The binder covers a patch of CheY, the chemotaxis response regulator from a Nitrospirota bacterium, that spans the start of its first helix and several neighboring loops. The binder is a 68-residue miniprotein that lays two helices across this surface.

Target sequence: MARFMIVDDSIFQRKTLEKMIVQMGWEVVAEASNGREAVERYPNSKPDLVLMDLVMPEMEGIEAVEKILELDKSAKIVVVSSMGYDEIVNKAMSLGAKQFISKPVNLGHAANIIKTVLEEGI

Starting binder: QRRYEDELEEEIREIREGLEREIEKYARFLAKRYSAEERRRIMREAKKEFEEQFEEILEDIYREYEEQ

Here is the predicted structure of the unmutated complex.
Amino acid sequence: MARFMIVDDSIFQRKTLEKMIVQMGWEVVAEASNGREAVERYPNSKPDLVLMDLVMPEMEGIEAVEKILELDKSAKIVVVSSMGYDEIVNKAMSLGAKQFISKPVNLGHAANIIKTVLEEGI
Amino acid sequence: QRRYEDELEEEIREIREGLEREIEKYARFLAKRYSAEERRRIMREAKKEFEEQFEEILEDIYREYEEQ
């Protein structure tokens, strides 16, 4: 059973992603509302994959991506970002994020992306 | 029955506030990238998706509340 951390400052978005995760038979093991919380909670929650919003108050998602990968080079991070070709998404990918999902989230499409990422790291 | 309705209403309010923040973040993204005409069309479509997801979350919450 795959284990997820959800990082997004919007409780609405976290609920949307949680619904998808539970429907797929996966588990949410941690949530965070900003990058600092994500970095603090990552080591003990031991998620198989992190869903990371890039635009958040305090510590932005780019910093969180970088810090989590410094803590665990094998971390699987899928970024969740607004539509379009955004330099911030490209930066996250260059730091080591595995894929991105655009907002508004299409749940079927997102689940397929996530399955692919989970399978590549086995 | 005492405070369950109050807790339900508070949960829904928090989720609605989260929805509004997502809509605002998306609008700010569009303002940086698109013309006013394109922004209005794109925003209309995105709002529809956000609101449909919100309605599905509400249905789940009400269903859970009623099943207690």

On the target, Phe12 offers an aromatic ring, flanked by Ser10, Ile11, Lys15, Thr16 and Lys19. Nearby lie the acidic Asp8 and Asp9, a loop carrying Ser82 and Met83, and another carrying Lys103 and Pro104. All structures and binding effects described here come from computational prediction, not laboratory measurement. Mutations are always in the binder, and each variant is built on the running best and compared with it.

## Variant 1

Gly18→Ser + Leu19→Met changes neighbors in the first helix. Gly18 hydrogen-bonds through its backbone to the target's Ser10, and Leu19 rests on the target's Phe12. The prediction places the pair above the starting design, making it the running best.

Ser18 hydrogen-bonds to the target's Ser10 and the backbone of Ile11 and Phe12, while Met19 keeps the ring contact. A small hydroxyl plausibly suits the exposed backbone at the start of a helix, though neither mutation is tested alone.

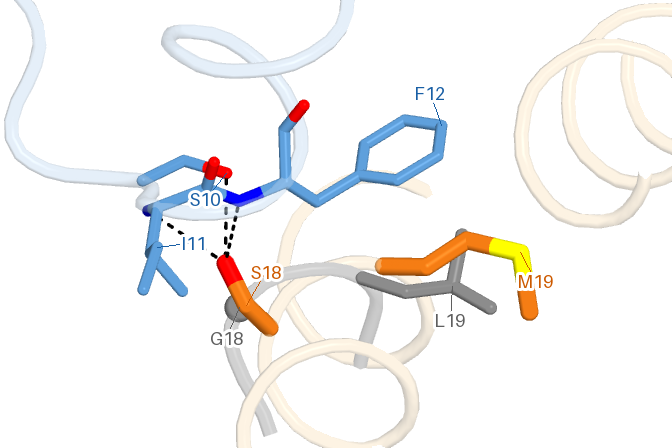
Gly18→Ser + Leu19→Met beside the target's Ser10, Ile11 and Phe12, with old side chains gray, new ones orange and target residues blue. Throughout, dashed lines are the polar contacts of just the one model drawn; some don't hold up in repeat predictions, and the text doesn't count them.

## Variant 2

Glu22→Pro + Phe50→Asn alters both helices. Glu22 forms a salt bridge with the target's Lys103, close to Asp8 and Asp9, and Phe50 touches the target's Phe12 and Pro104. Modeling suggests that the binder loses a great deal of affinity.

The salt bridge and Phe50's contact with the target's Pro104 both disappear. Proline also disrupts helices, so either mutation could be responsible.

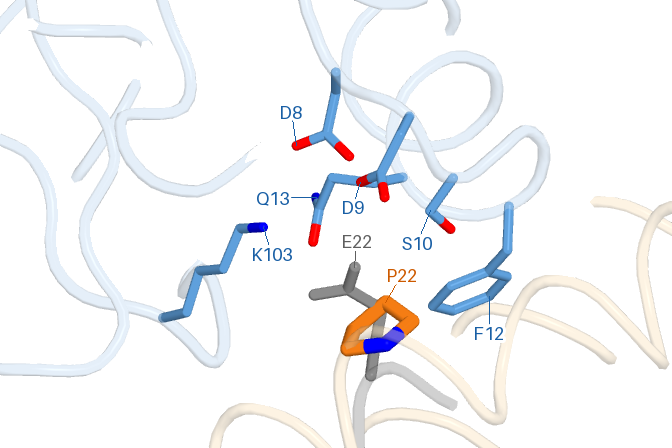
Glu22→Pro near the target's Asp8, Asp9, Ser10 and Lys103.

## Variant 3

Phe29→Tyr adds a hydroxyl to a first-helix ring that leans on the target's Met83. Once it is introduced, the predicted interaction is essentially unaltered, and the mutation is not kept.

Tyr29 touches the target's Ser82 and Met83 but makes no hydrogen bond, so it apparently does much the same job.

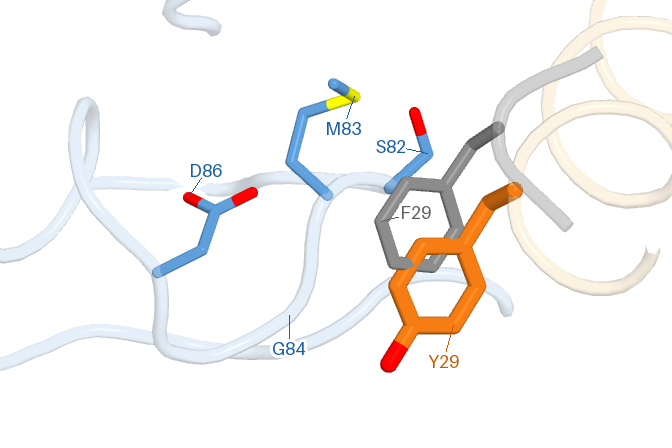
Phe29→Tyr beside the target's Ser82, Met83, Gly84 and Asp86.

## Variant 4

Ile15→Gln + Glu22→Gln + Phe29→Gln replaces residues that touch, respectively, the target's Ile11, Phe12 and Lys15; Ser10 and Lys103; and Met83. I read the prediction as a loss for binding.

Of those target partners, Gln15 retains only Ile11, Gln22 hydrogen-bonds to Ser10 without the salt bridge, and Gln29 shifts to Ser82. Reduced hydrophobic packing is a plausible cause, but the three effects cannot be separated.

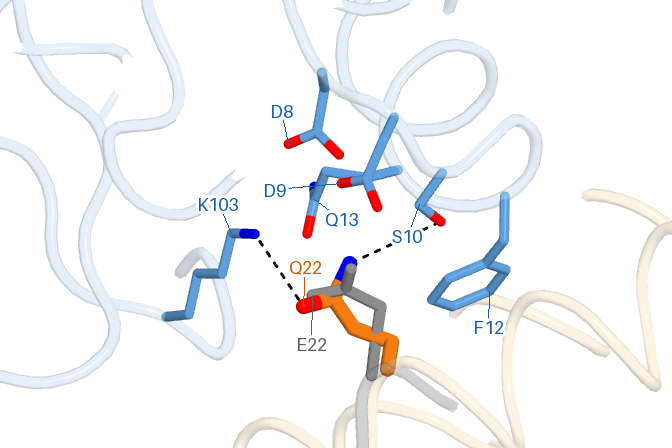
Glu22→Gln near the target's Asp9, Ser10 and Lys103.

## Variant 5

Tyr26→His + Asp60→Phe replaces a first-helix ring lying against the target's Ser82 and Pro104, and a second-helix acid paired with the target's Lys19. Predicted affinity stays about level, so the running best stands.

His26 hydrogen-bonds to the target's Ser82, and Phe60 lies against the target's Glu18, Lys19 and Val22. The binder's Glu56 takes over the salt bridge, so gains and losses may cancel.

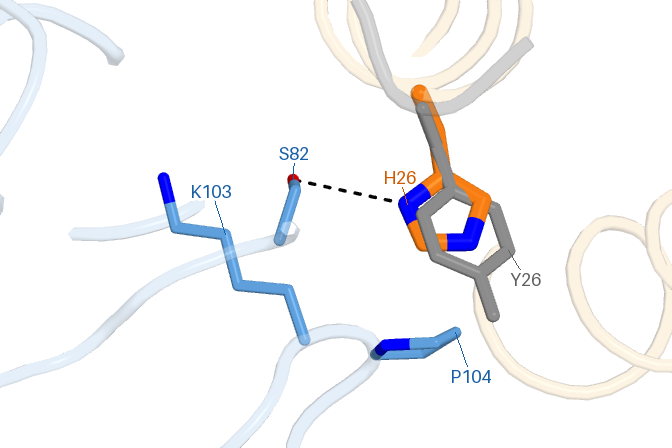
Tyr26→His beside the target's Ser82, Lys103 and Pro104.

## Variant 6

Glu22→His + Phe54→Trp changes the partner of the target's Lys103 and a second-helix ring against the target's Phe12. The prediction places this variant far below the running best.

His22 still touches the target's Lys103, but without a salt bridge, and Trp54 only grazes the target's Phe12. Larger rings may fit poorly at one or both positions.

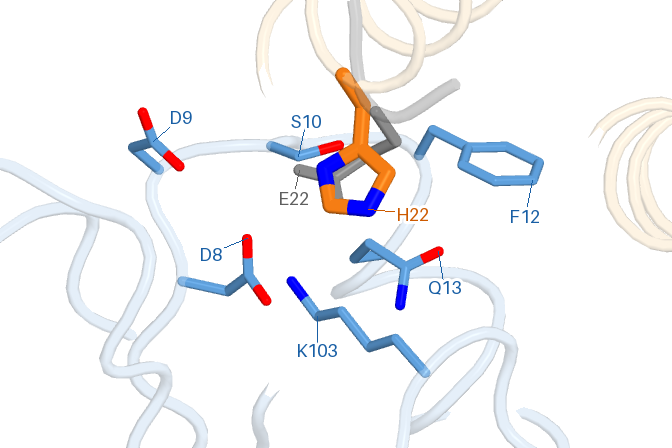
Glu22→His near the target's Ser10, Phe12 and Lys103.

## Variant 7

Ile15→Trp + Glu22→Ser again alters the binder's contacts with the target's Ile11, Phe12, Lys15 and Lys103. Modeling suggests a large loss of affinity.

The binder has no reliable predicted placement, so there are no new contacts to interpret. Tryptophan may be too bulky where isoleucine fits, but that is conjecture.

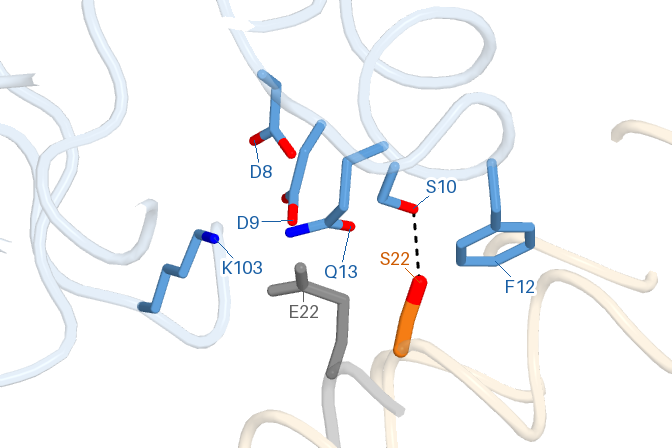
Glu22→Ser with the target's Asp9, Ser10 and Lys103.

## Variant 8

Tyr26→Lys puts a flexible, charged side chain in place of the ring against the target's Ser82 and Pro104. Once it is introduced, the modeled interaction strengthens, and this becomes the running best.

Lys26 hydrogen-bonds to the backbone of the target's Ser82 and Lys103 while still touching Pro104. Its amino group can donate to several carbonyl oxygens at once, which probably lets it link the two loops.

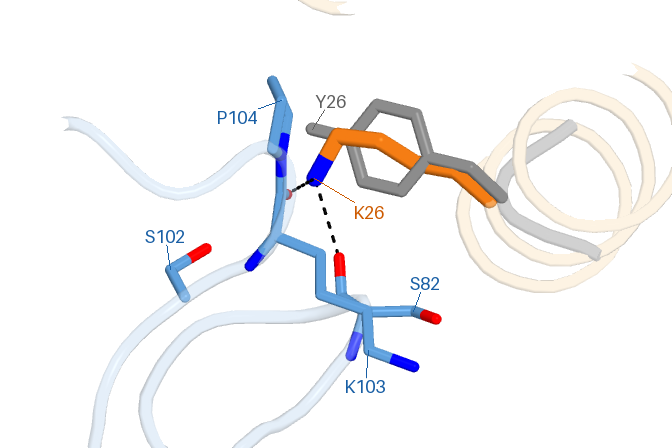
Tyr26→Lys among the target's Ser82, Ser102, Lys103 and Pro104.

## Variant 9

Phe50→Tyr modifies the ring that now touches the target's Phe12, Lys103 and Pro104. I read the prediction as neutral for binding, and Phe50 stays.

Tyr50 keeps the target's Phe12 and Pro104 as partners and adds no hydrogen bond, suggesting that the shared ring does the work.

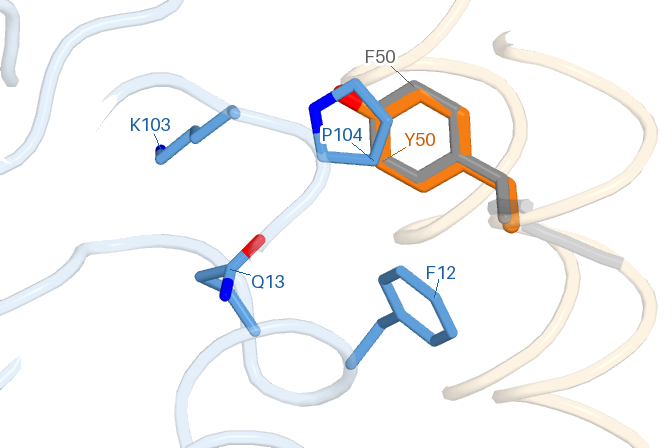
Phe50→Tyr beside the target's Phe12, Lys103 and Pro104.

## Variant 10

Ala31→Ser changes a first-helix residue with no lasting target contact. Predicted affinity stays about level with the running best, which is retained.

Ser31 makes no stable contact either, which likely explains the indifference.

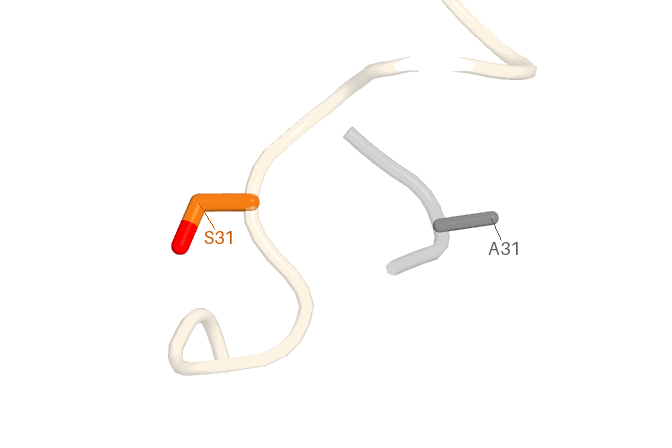
Ala31→Ser, with the old binder laid onto the new pose and no target residue close enough to draw.

## Variant 11

Ser18→Asp + Phe54→Asn replaces the serine bonded to the target's Ser10, Ile11 and Phe12, and a ring that now only brushes Phe12. The prediction places the pair below the running best.

Asp18 keeps the backbone hydrogen bond to the target's Ile11 but loses those to Ser10 and Phe12. That may explain the decline, although Asn54, still scarcely touching the target, could weaken the binder's own core.

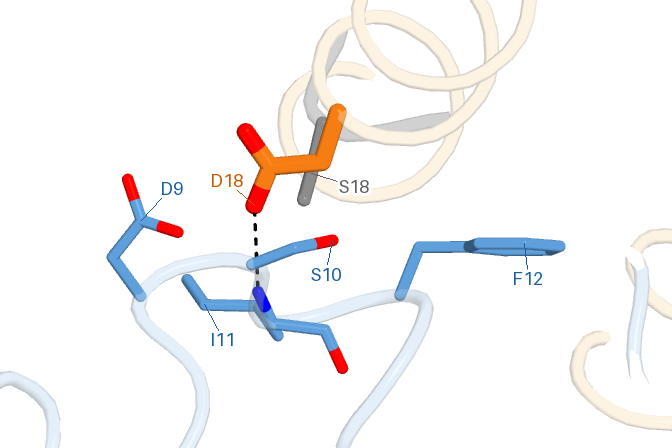
Ser18→Asp beside the target's Asp9, Ser10, Ile11 and Phe12.

## Variant 12

Glu22→Gln + Leu58→Ala changes the salt-bridge partner of the target's Lys103 and a second-helix residue with no persistent target contact. Modeling suggests that the binder retains its affinity, and neither mutation is kept.

Gln22 hydrogen-bonds to the target's Lys103 and no longer brings negative charge near Asp8 and Asp9. The charge therefore seems dispensable here, provided a polar partner remains.

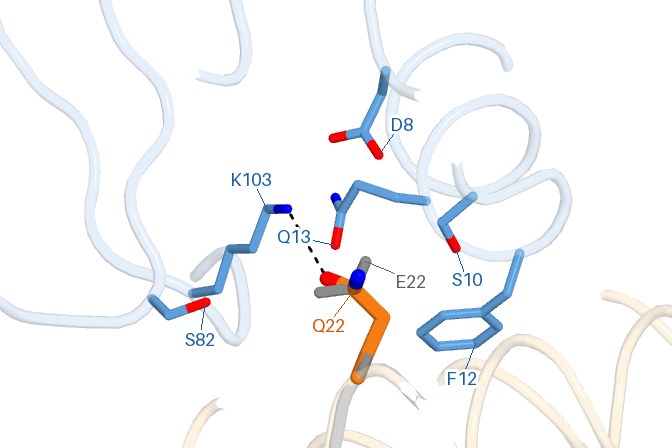
Glu22→Gln near the target's Asp8, Ser10 and Lys103.

## Variant 13

In Glu5→Lys + Phe29→Tyr + Gln53→Asn, Glu5 has no regular target contact and Phe29 rests on the target's Met83. Gln53, in the second helix, touches the target's Phe12 and Thr16 and hydrogen-bonds to the Val105 backbone. With these mutations the predicted interaction strengthens, and all three are carried forward.

Tyr29 now hydrogen-bonds to the target's Asp86 and Gly84 backbone, and the binder's Glu49 gains a bond to the target's Asn106. Asn53 keeps the same partners, and Lys5 stays out of contact. Phe29→Tyr alone was neutral earlier, so the gain may depend on the combination or on Lys26.

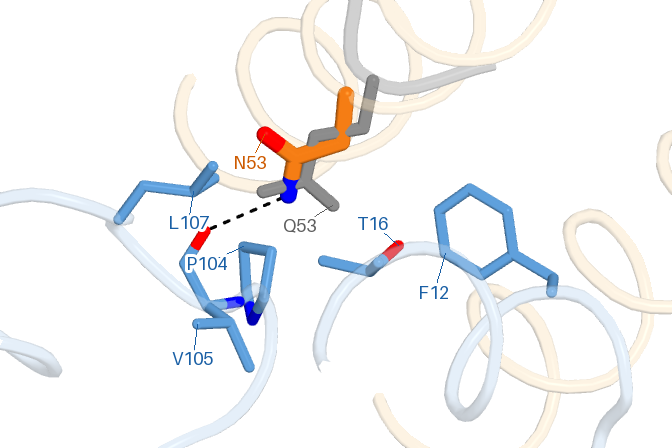
Gln53→Asn beside the target's Phe12, Thr16 and Val105.

## Variant 14

Ile15→Met + Ser18→Arg + Lys25→Met changes two residues against the target's Ile11 and Phe12, plus a first-helix lysine paired with the target's Asp9. I read the prediction as a heavy loss for binding.

The complex is too uncertain to show contacts. Arginine may crowd the serine's niche, and methionine cannot form a salt bridge, but neither explanation is isolated.

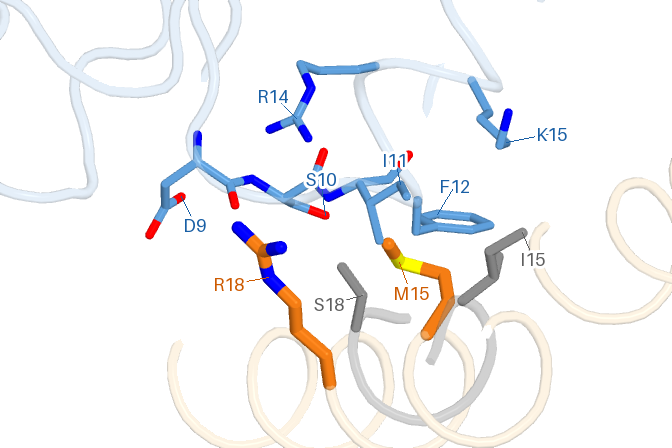
Ile15→Met + Ser18→Arg, laid onto the earlier design's pose, near the target's Ser10, Ile11, Phe12 and Lys15.

## Variant 15

Glu49→Ile replaces a second-helix residue that touches the target's Pro104 and hydrogen-bonds to Asn106. Predicted affinity remains about level, and Glu49 stays.

Ile49 touches only the target's Pro104, and Tyr29 loses its bond to the target's Asp86. Both lost hydrogen bonds therefore seem to contribute little, unless isoleucine's packing compensates.

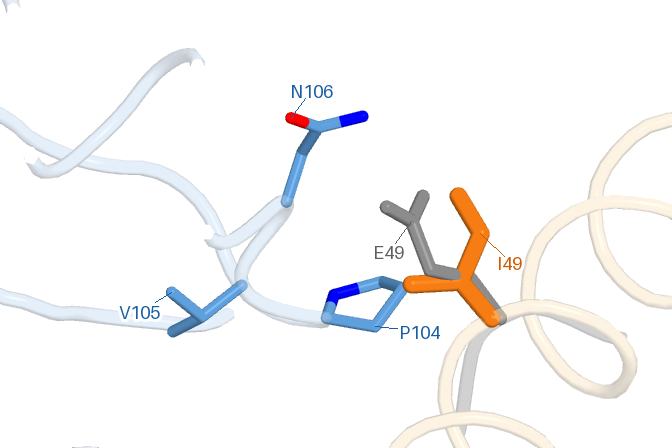
Glu49→Ile beside the target's Pro104, Val105 and Asn106.

## Variant 16

Lys26→Met removes the amino group that now bonds to the target's Ser102 and the backbone of Ser82 and Lys103. The prediction places it below the running best.

Met26 rests against the target's Ser82 and Pro104 without hydrogen bonding. Since methionine is similarly long and flexible, this single mutation points to lysine's charged tip as the useful feature.

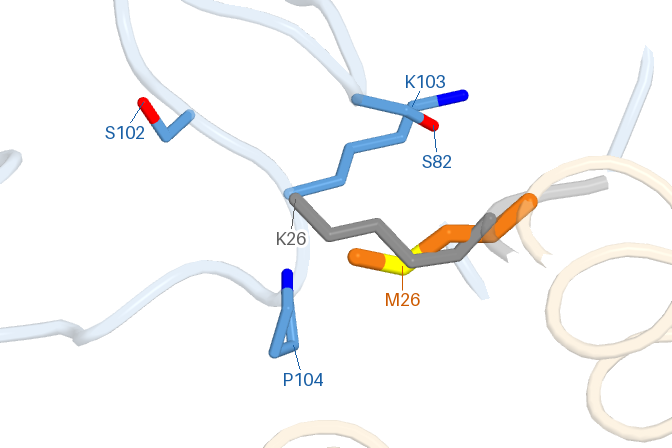
Lys26→Met among the target's Ser82, Ser102, Lys103 and Pro104.

## Variant 17

In Glu14→Gln + Lys25→Arg + Tyr29→Gly, Glu14 skims the target's Ile11, Lys25 pairs with the target's Asp9, and Tyr29 engages the target's Met83, Gly84 and Asp86. Modeling suggests a steep loss of affinity.

No dependable binding arrangement emerges. Glycine removes the ring and tends to destabilize helices, making it a suspect, though the other mutations may contribute.

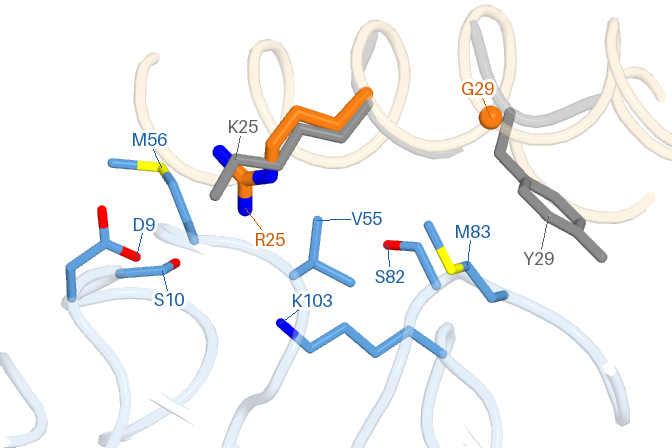
Tyr29→Gly + Lys25→Arg, laid onto the earlier design's pose, near the target's Asp9, Ser82 and Met83.

## What this target wants

The best design overall is variant 13, which carries Glu5→Lys + Gly18→Ser + Leu19→Met + Tyr26→Lys + Phe29→Tyr + Gln53→Asn. It is predicted to bind far better than the start, with a confidently modeled interface.

Final binder: QRRYKDELEEEIREIRESMEREIEKKARYLAKRYSAEERRRIMREAKKEFEENFEEILEDIYREYEEQ

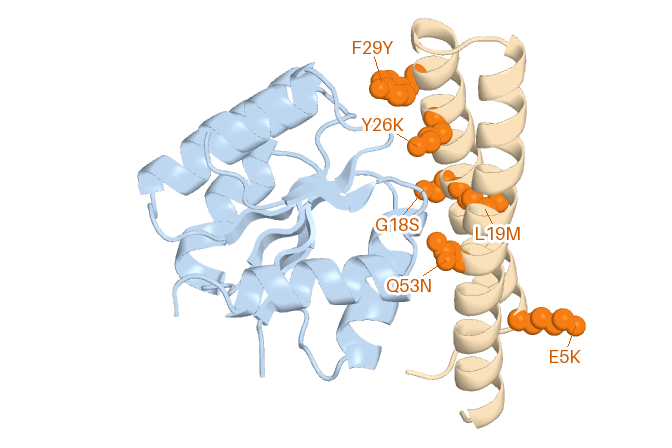
The whole final complex, with the target pale blue, the binder pale orange and side chains that differ from the start as orange spheres.

The predictions favor hydrophobic side chains around the target's Phe12, supplied by the binder's Ile15, Met19, Phe50, Phe54 and Ile57, with tyrosine also acceptable at 50. They favor serine at binder position 18 for the start of the target's helix and, most clearly, lysine at 26 for the backbone of the two loops.

The better-predicted designs also keep an aromatic ring at binder position 29 against the target's Met83, Lys25 facing the target's Asp9, and Asn53 or Gln53 bonded to the target's Val105 backbone. Glutamate or glutamine at 22 can partner the target's Lys103, while binder positions 31, 49, 58 and 60 appear more tolerant.

The predictions argue against removing the amino group at 26. Less certainly, because these mutations come in combinations, they disfavor bulky or polar replacements at 15, charged residues at 18, loss of the rings at 29, 50 and 54, and proline or glycine in the contacting helix.